Side-chain replacements in a minibinder against acylphosphatase

The target is an acylphosphatase from Bacillaceae, possibly a single domain of it: MKKHVHMIVDGRVQGVGFRHYTQLKAMECSINGWVRNRDNQKVEIDAEGEESNIQKFIEEIKKGPSPFASVSNVEVKVVNTPSHTHSFRVKYS

The starting design is a minibinder of 65 residues: SLREAIAAYLAEHPGYVPDPEDARAILRRLREGRITLAELREIIREAPAPEQRAALRRIEREYLR

Structure prediction before any mutation:
């Protein structure tokens, strides 16, 4: 069963490789979507995949790329429409 | 620390080179004093790949401009 979620990540997450890490984990978990930096120093993620893969992906995001890149909060909202994405990309906003 | 977060990621991922948005975020941290120039130079010294070091030196030059 496919799930589409929108995530907002707070913490020490910009400039520390977080977007690259997110893309790597999305590829490992077979997740489509995108990741971008937000102006408020947060990271925004759009993610779609099989439900078990989405759960695994969310856990990897909460863990973060290293003990020093502290993720303080991950807000997750279910999106009730398909994303129509077929890859996972880093967006530049 | 922010220095440790950057250094650890570069060490673990030698194929990753900071992109323009990562560069801007690091430069912002330098301008804000959240990392120091000495810390940036330490990160450069420790980075395993020449391409990583070159990208970080470009950030250093921009900061010193």
């Amino acid at each position: 069963m496919k799930k589409h979620v929108h995530m907002i990540v707070d913490g020490r997450v910009q400039g520390v490789g977080f977007r690259h890490y997110t893309q790597l984990k999305a590829m490992e978990c077979s997740i489509n979507g995108w990741v971008r930096n937000r102006d408020n120093q947060k990271v925004e993620i759009d993610a779609e995949g099989e439900e078990s893969n989405i759960q695994k992906f969310i856990e990897e995001i909460k863990k973060g790329p290293s003990p020093f890149a502290s993720v303080s909060n991950v807000e997750v909202k279910v999106v009730n429409t398909p994303s129509h994405t077929h890859s996972f990309r880093v967006k530049y906003s | 620390s922010l220095r440790e977060a950057i250094a650890a990621y570069l060490a673990e991922h030698p194929g990753y080179v900071p992109d323009p948005e990562d560069a801007r975020a690091i430069l912002r941290r330098l301008r804000e004093g959240r990392i120091t120039l000495a810390e940036l130079r330490e990160i450069i010294r420790e980075a395993p790949a020449p391409e990583q070091r070159a990208a970080l030196r470009r950030i250093e030059r921009e900061y010193l401009r």

The site consists largely of target loops. One runs from Gln14 to Gly17 and leads into a helix bearing Arg19, His20 and Tyr21. Another presents the nonpolar Pro65, Phe68 and Ala69, and the target also contributes Arg12, Asn37, Gln41, Tyr92 and Ser93. The binder's first helix covers the nonpolar patch, while its Asp19, Glu21 and Asp22 gather around target Arg19.

All structures and binding effects here are predictions from modelled interfaces, and none is measured. Each round makes replacements in the template, meaning the best design so far.

Round 1 changes isoleucine 6 to leucine and arginine 29 to leucine. Computationally, this binder compares very unfavorably with the template. Binder Ile6, in the first helix, only grazes target Gly15 and Val16, while Arg29, in the second, hydrogen bonds to target Gln41. The variant has no reliable placement on the target. Leucine's inability to form that bond may matter, but the two replacements cannot be judged separately.

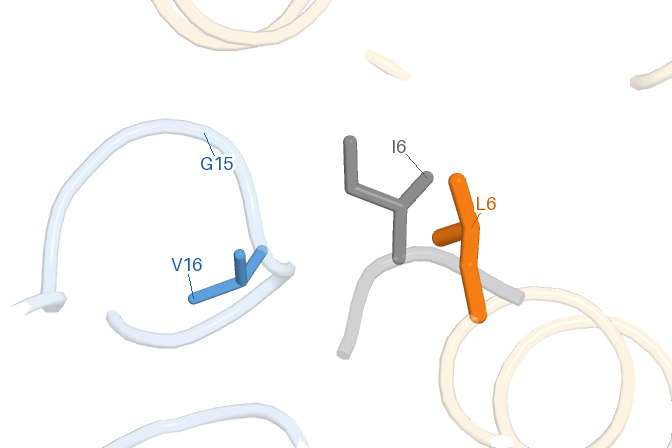
Isoleucine 6 to leucine, with the old side chain gray, the new one orange, and target Gly15 and Val16 blue. Throughout, dashed lines are the polar contacts of just the one model drawn; the text goes by what most predictions agree on, which may be fewer bonds.

Round 2 changes aspartate 19 to serine and glycine 33 to asparagine. The pair is predicted to weaken affinity greatly. Both positions lie in binder loops: Asp19 forms a salt bridge with target Arg19 and hydrogen bonds to and rests against target Tyr92, whereas Gly33 has no lasting contact. No dependable complex emerges, plausibly because serine lacks the charge to pair with arginine.

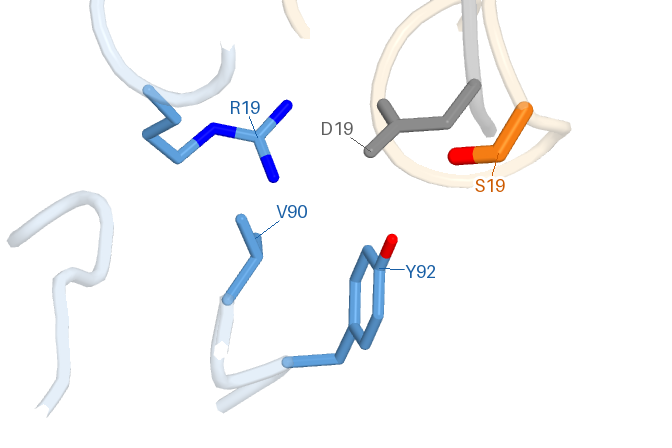
Aspartate 19 to serine, overlaid on the earlier pose, with target Arg19, Val90 and Tyr92.

Round 3 changes tyrosine 16 to threonine and arginine 28 to tyrosine. Scoring places the variant far below the template. The binder's loop residue Tyr16 lies against target Gly17 and His20, and Arg28, in the second helix, hydrogen bonds to target Gln14. The new binding mode is uncertain, and losing either the broad ring or the long, flexible donor could be responsible.

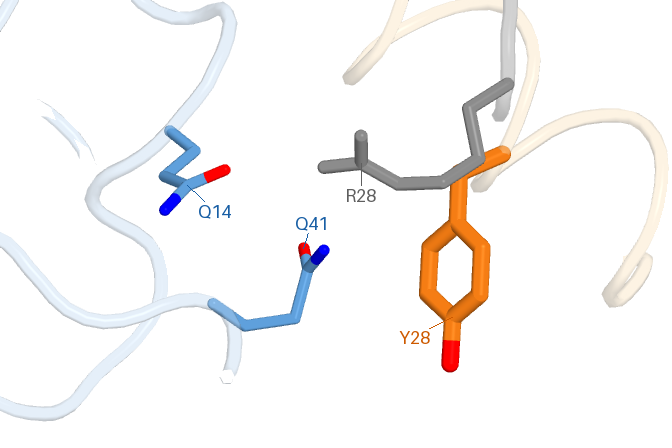
Arginine 28 to tyrosine, with target Gln14 and Gln41.

Round 4 changes glutamate 21 to glutamine. The predicted direction for binding is downward. From the binder's second helix, Glu21 makes a salt bridge with target Arg19, leans on target Tyr92 and hydrogen bonds to the backbone of target Ser93. Glutamine is nearly the same shape but neutral, and the variant cannot be placed with confidence, which suggests that the negative charge itself matters.

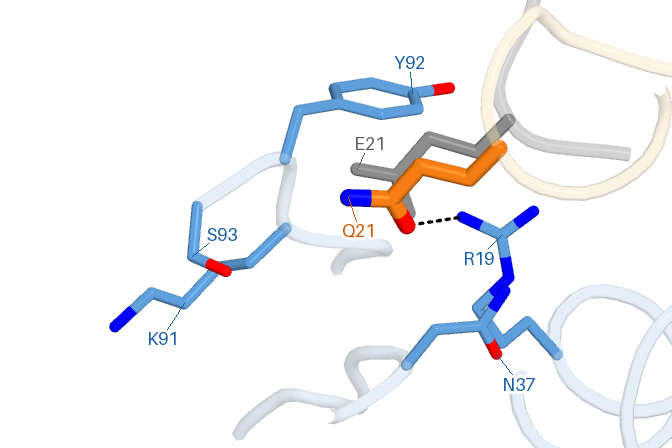
Glutamate 21 to glutamine, with target Arg19, Asn37, Tyr92 and Ser93.

Round 5 changes aspartate 19 to serine and glutamate 21 to alanine. In the computation, this binder fares far worse than the template. Both original carboxylates pair with target Arg19, and both residues touch target Tyr92. The variant finds no clear pose, so binder Asp22 appears unable to hold this region by itself.

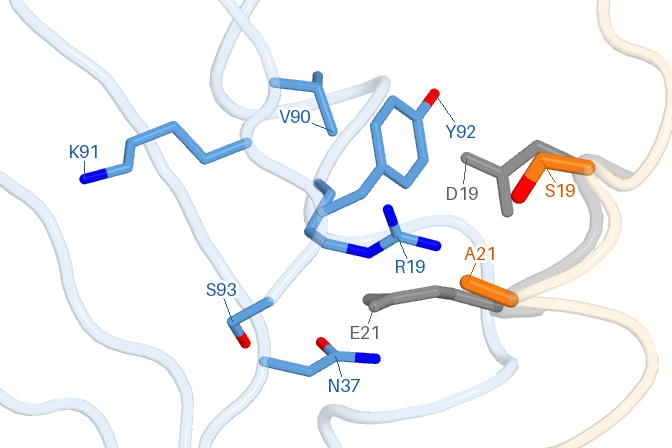
Glutamate 21 to alanine and aspartate 19 to serine, overlaid on the earlier pose, with target Arg19, Tyr92 and Ser93.

Round 6 changes tyrosine 9 to threonine and alanine 25 to arginine. Together they sharply weaken predicted affinity. Binder Tyr9 reaches from the first helix to target Gly17, His20, Tyr21 and Pro65, hydrogen bonding to that histidine and to the backbone of Tyr21. Binder Ala25, in the second helix, sits against target Gln14. Threonine probably falls short and arginine may crowd its neighbor, though there is no trustworthy pose to confirm either idea.

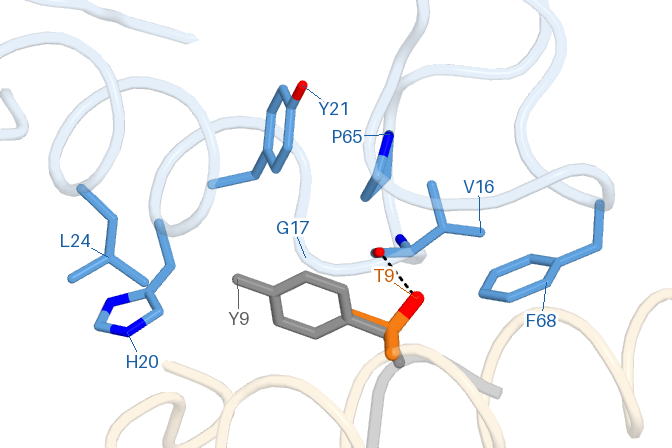
Tyrosine 9 to threonine, with target Gly17, His20, Tyr21 and Pro65.

Round 7 changes glutamate 4 to arginine. Scoring puts it above the template. Old and new side chains alike lie against target Phe68 from the binder's first helix, so the contacts alone do not explain the gain. One possibility is that the face of an aromatic ring suits a positive group better than a carboxylate. Arg4 is carried forward in the new template.

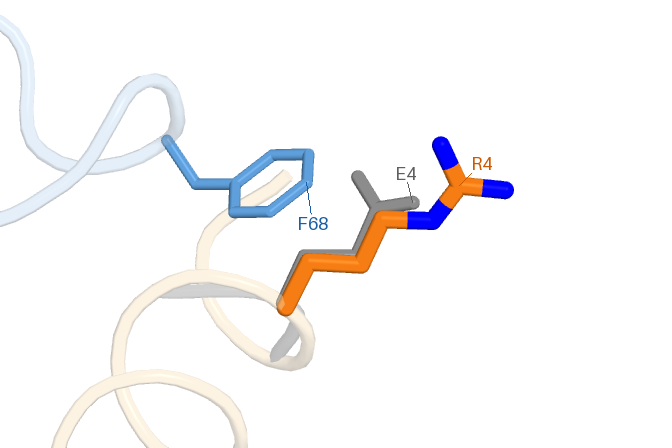
Glutamate 4 to arginine, with target Phe68.

Round 8 changes tyrosine 9 to tryptophan. Predicted binding moves downward. Tryptophan touches target Val16 and Gly17 but gives up tyrosine's hydrogen bonds and its packing against target His20, Tyr21 and Pro65. Binder Tyr16 also loses touch with target Gly17. The larger ring apparently cannot settle where tyrosine does, so being aromatic is not enough.

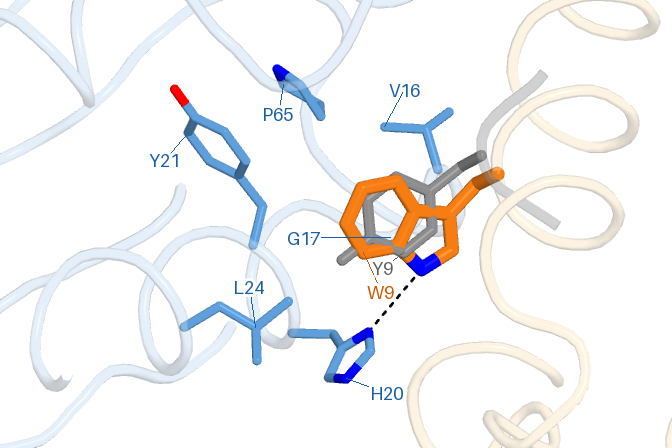
Tyrosine 9 to tryptophan, with target Val16, Gly17, His20, Tyr21 and Pro65.

Round 9 changes alanine 25 to serine and arginine 29 to tyrosine. Computationally, this binder compares favorably with the template. Serine rests against target Gln14 as alanine did. In the template, binder Arg29 now hydrogen bonds to the backbone of that glutamine, and tyrosine preserves the bond. Binder Asp22 also gains contact with target Gly15. The second helix may fit the target loop more snugly, although neither replacement can take sole credit. Both enter the template.

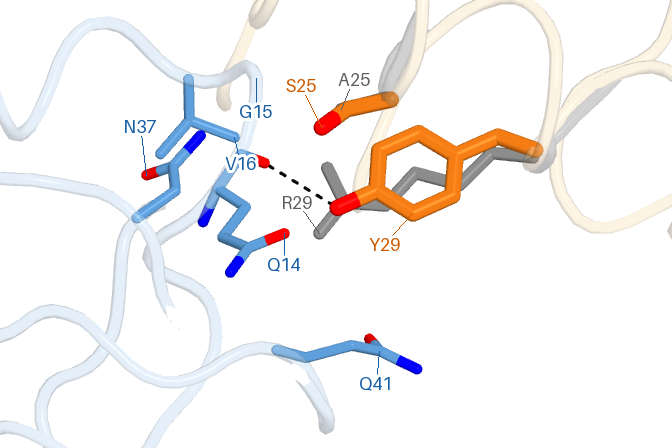
Arginine 29 to tyrosine and alanine 25 to serine, with target Gln14, Gly15 and Gln41.

Round 10 changes tyrosine 9 to phenylalanine and tyrosine 29 to glutamine. The expected effect is much weaker affinity. Phenylalanine still meets target Val16, Gly17, Tyr21 and Pro65, but without a hydroxyl it cannot make tyrosine's hydrogen bonds. Both it and binder His13 lose their packing against target His20. Binder Gln29 merely brushes target Gln14 and Gly15, and the backbone bond is gone. Polar contacts lost at either position could account for the drop.

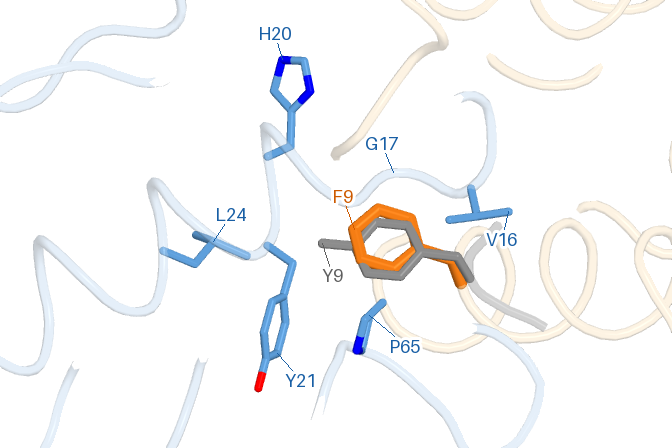
Tyrosine 9 to phenylalanine, with target Val16, Gly17, His20, Tyr21 and Pro65.

Round 11 changes tyrosine 16 to threonine alone. It scores far below the template. Threonine loses the ring's contact with target Gly17 and scarcely reaches target His20. Binder Tyr9 also loses its hydrogen bonds and its packing against target Tyr21, and a new bond from binder Ser25 to target Gln14 does not compensate. The ring at position 16 seems both to cover the target and to support Tyr9, a reason to look beyond the replaced residue.

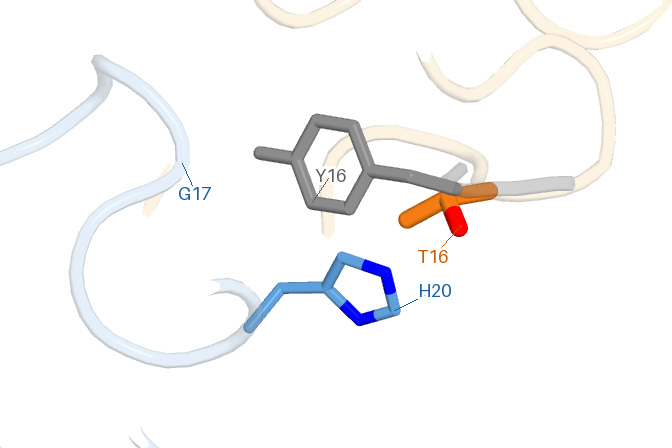
Tyrosine 16 to threonine, with target Gly17 and His20.

Round 12 changes tyrosine 16 to alanine and aspartate 19 to serine. Predicted binding falls steeply. The binder loop gives up both the ring that covers target Gly17 and His20 and the carboxylate that engages target Arg19 and Tyr92. No convincing pose results, presumably because these small side chains fill neither role.

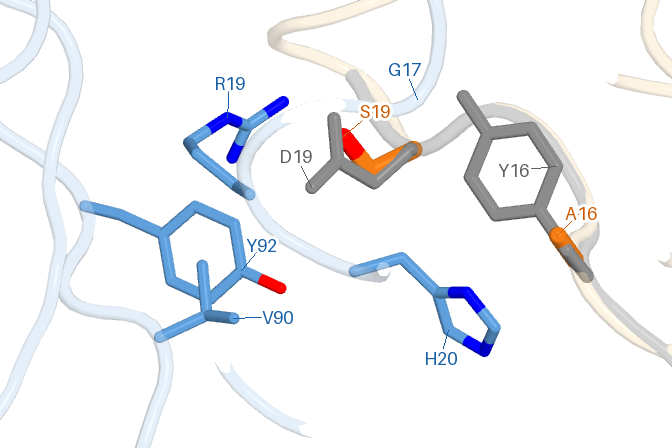
Aspartate 19 to serine and tyrosine 16 to alanine, overlaid on the earlier pose, with target Gly17, Arg19, His20 and Tyr92.

Round 13 changes glutamate 21 to valine and arginine 28 to lysine. As modelled, this variant binds far less favorably than the template. Valine touches target Arg19, Asn37 and Tyr92, but cannot reproduce glutamate's salt bridge or its hydrogen bonds to target Asn37 and Ser93. Binder Arg28 bonds to target Gln14 and lies against target Gln41, whereas lysine only skims the latter. Binder Asp22 also leaves target Gly15. Packing seems a poor substitute for polar pairing here.

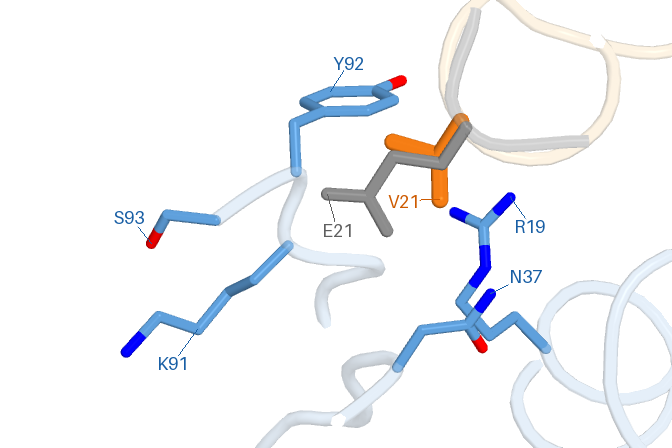
Glutamate 21 to valine, with target Arg19, Asn37, Tyr92 and Ser93.

Round 14 changes arginine 4 to proline and tyrosine 16 to valine. The pair greatly reduces predicted affinity. Proline keeps the contact with target Phe68, though it may strain the helix. Valine retains target His20 but misses Gly17. Binder Tyr9 stops packing against target Tyr21 and binder Glu21 loses its bond to target Ser93, while binder Ser25 gains one to target Gln14. The resemblance to round 11 points toward the missing ring, without excluding an effect of proline.

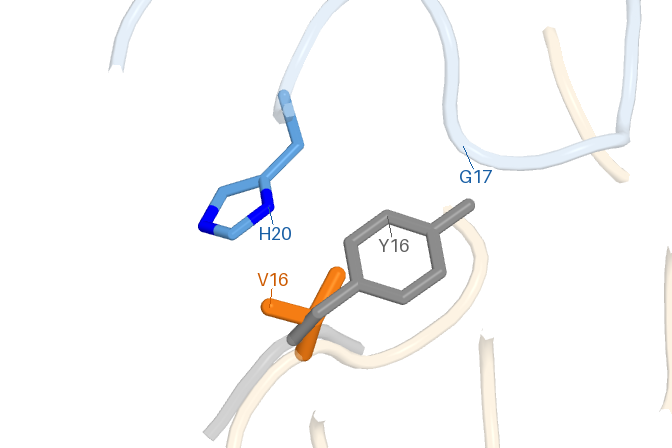
Tyrosine 16 to valine, with target Gly17 and His20.

Round 15 changes isoleucine 6 to leucine and tyrosine 16 to phenylalanine. Scoring ranks the variant below the template. Leucine turns a glancing contact with target Val16 into packing, phenylalanine keeps target Gly17 and His20, and binder Tyr29 settles against target Gln14. However, binder Glu21 loses its bond to target Asn37, and binder Asp22 parts from target Gly15. These distant losses may outweigh the added packing, but which replacement causes them is unclear.

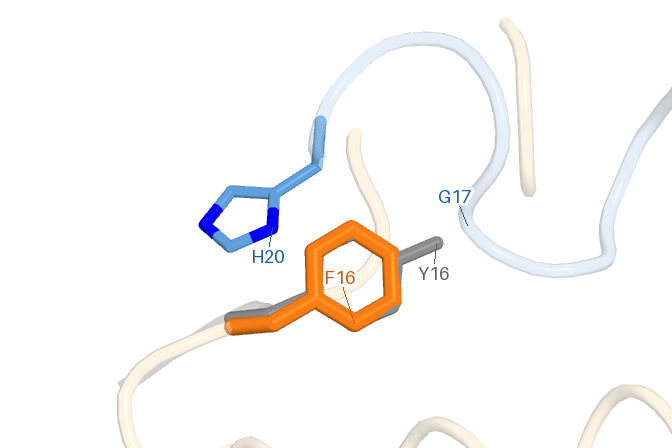
Tyrosine 16 to phenylalanine, with target Gly17 and His20.

Round 16 changes serine 1 to methionine and tyrosine 29 to leucine. The computed direction for binding is sharply downward. Ser1, at the binder's tip, hardly meets target Arg12 and Phe68, while binder Tyr29 bonds to the backbone of target Gln14. The variant's placement is unresolved. As in round 1, leucine removes a donor at position 29, a plausible cause that neither round isolates.

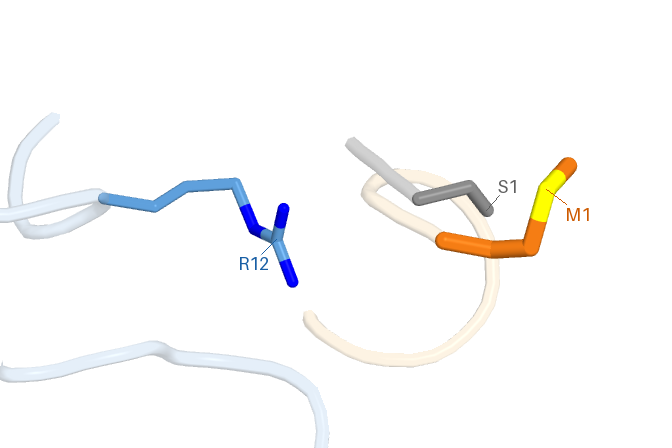
Serine 1 to methionine, with target Arg12.

Round 17 changes serine 1 to tyrosine and tyrosine 9 to serine. Computationally, this binder compares very poorly with the template. Serine is too small to span target Val16, Gly17, His20, Tyr21 and Pro65 as binder Tyr9 does, and no reliable complex is found. A ring at the binder's tip, on the fringe of the site, apparently cannot make up for one lost at the center.

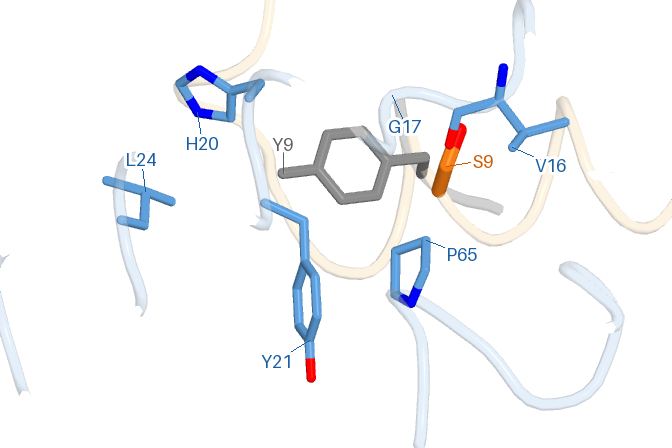
Tyrosine 9 to serine, with target Gly17, His20, Tyr21, Leu24 and Pro65.

Round 18 changes tyrosine 9 to serine and aspartate 19 to glutamate. Affinity is predicted to weaken greatly. The binder again lacks the ring that engages target His20 and Tyr21, and its pose is again uncertain. Glutamate keeps the charge that aspartate offers to target Arg19, but the effect of its extra length cannot be separated from that of the serine.

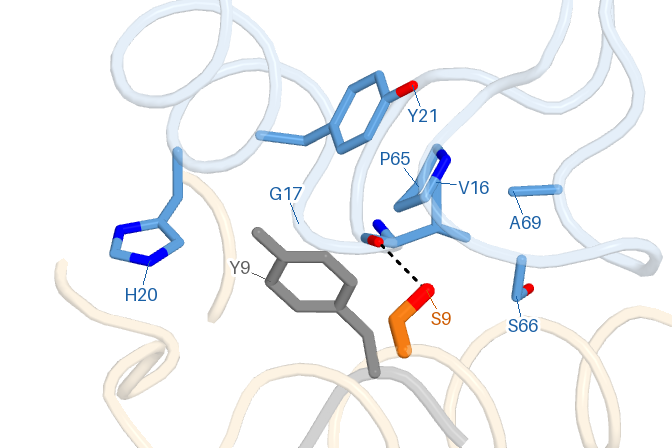
Tyrosine 9 to serine, with target His20, Tyr21, Pro65, Ser66 and Ala69.

Round 19 changes glutamate 12 to alanine and arginine 34 to glutamine. Scoring places the pair above the template. Position 12, in the binder's first helix, has no persistent target contact before or after. The binder's loop residue Arg34 hydrogen bonds to target Gln41, and glutamine gives that up. The contacts do not explain the gain, though alanine's preference for helices might contribute. Both replacements are kept.

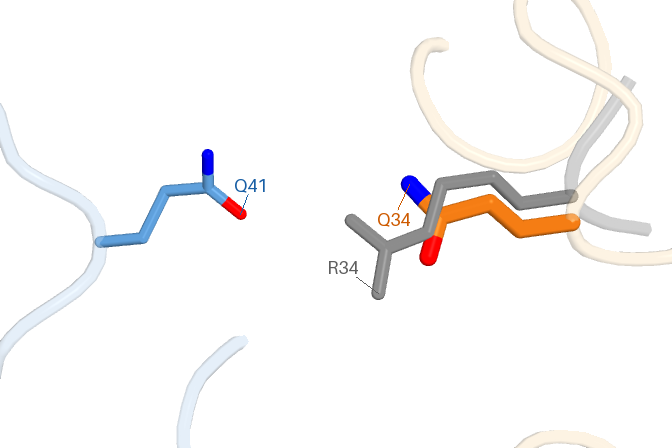
Arginine 34 to glutamine, with target Gln41.

The design from round 19 is the best overall: SLRRAIAAYLAAHPGYVPDPEDARSILRYLREGQITLAELREIIREAPAPEQRAALRRIEREYLR

It carries Arg4, Ala12, Ser25, Tyr29 and Gln34. Its predicted binding is far better than that of the starting design, and its interface is modelled with confidence.

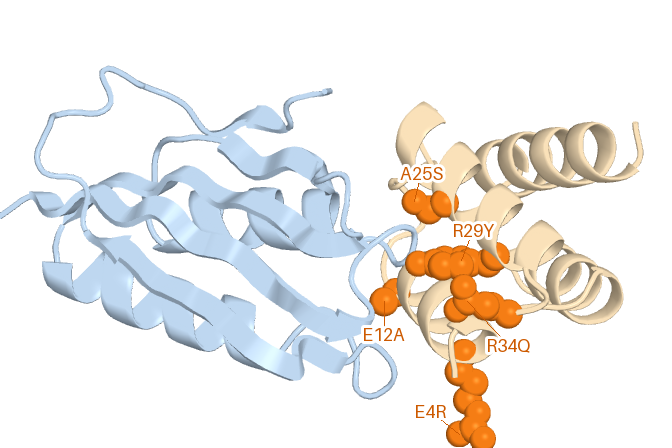
The final complex, with the target pale blue, the binder pale orange and the side chains that differ from the start as orange spheres.

The predictions favor a binder with tyrosines at positions 9 and 16, lying against target Gly17 and His20. Position 9 appears to need both the ring and its hydroxyl, and position 16 a broad ring, with tyrosine the best tried. They also favor carboxylates around target Arg19, supplied by binder Asp19, Glu21 and Asp22. The evidence is clearest for Glu21, since Asp19 changes only alongside other residues and Asp22 is never replaced.

Around that core, the predictions prefer arginine to glutamate at position 4, beside target Phe68, and favor Ser25 together with a hydrogen-bonding Tyr29 at target Gln14. The best design also keeps Arg28 near target Gln41 and includes Ala12 and Gln34 as a pair. The replacements to avoid are those that shrink either central tyrosine, enlarge position 9 or neutralize the acidic cluster. On the weaker evidence of paired replacements, the same goes for leucine or glutamine at position 29 and tyrosine or lysine at position 28.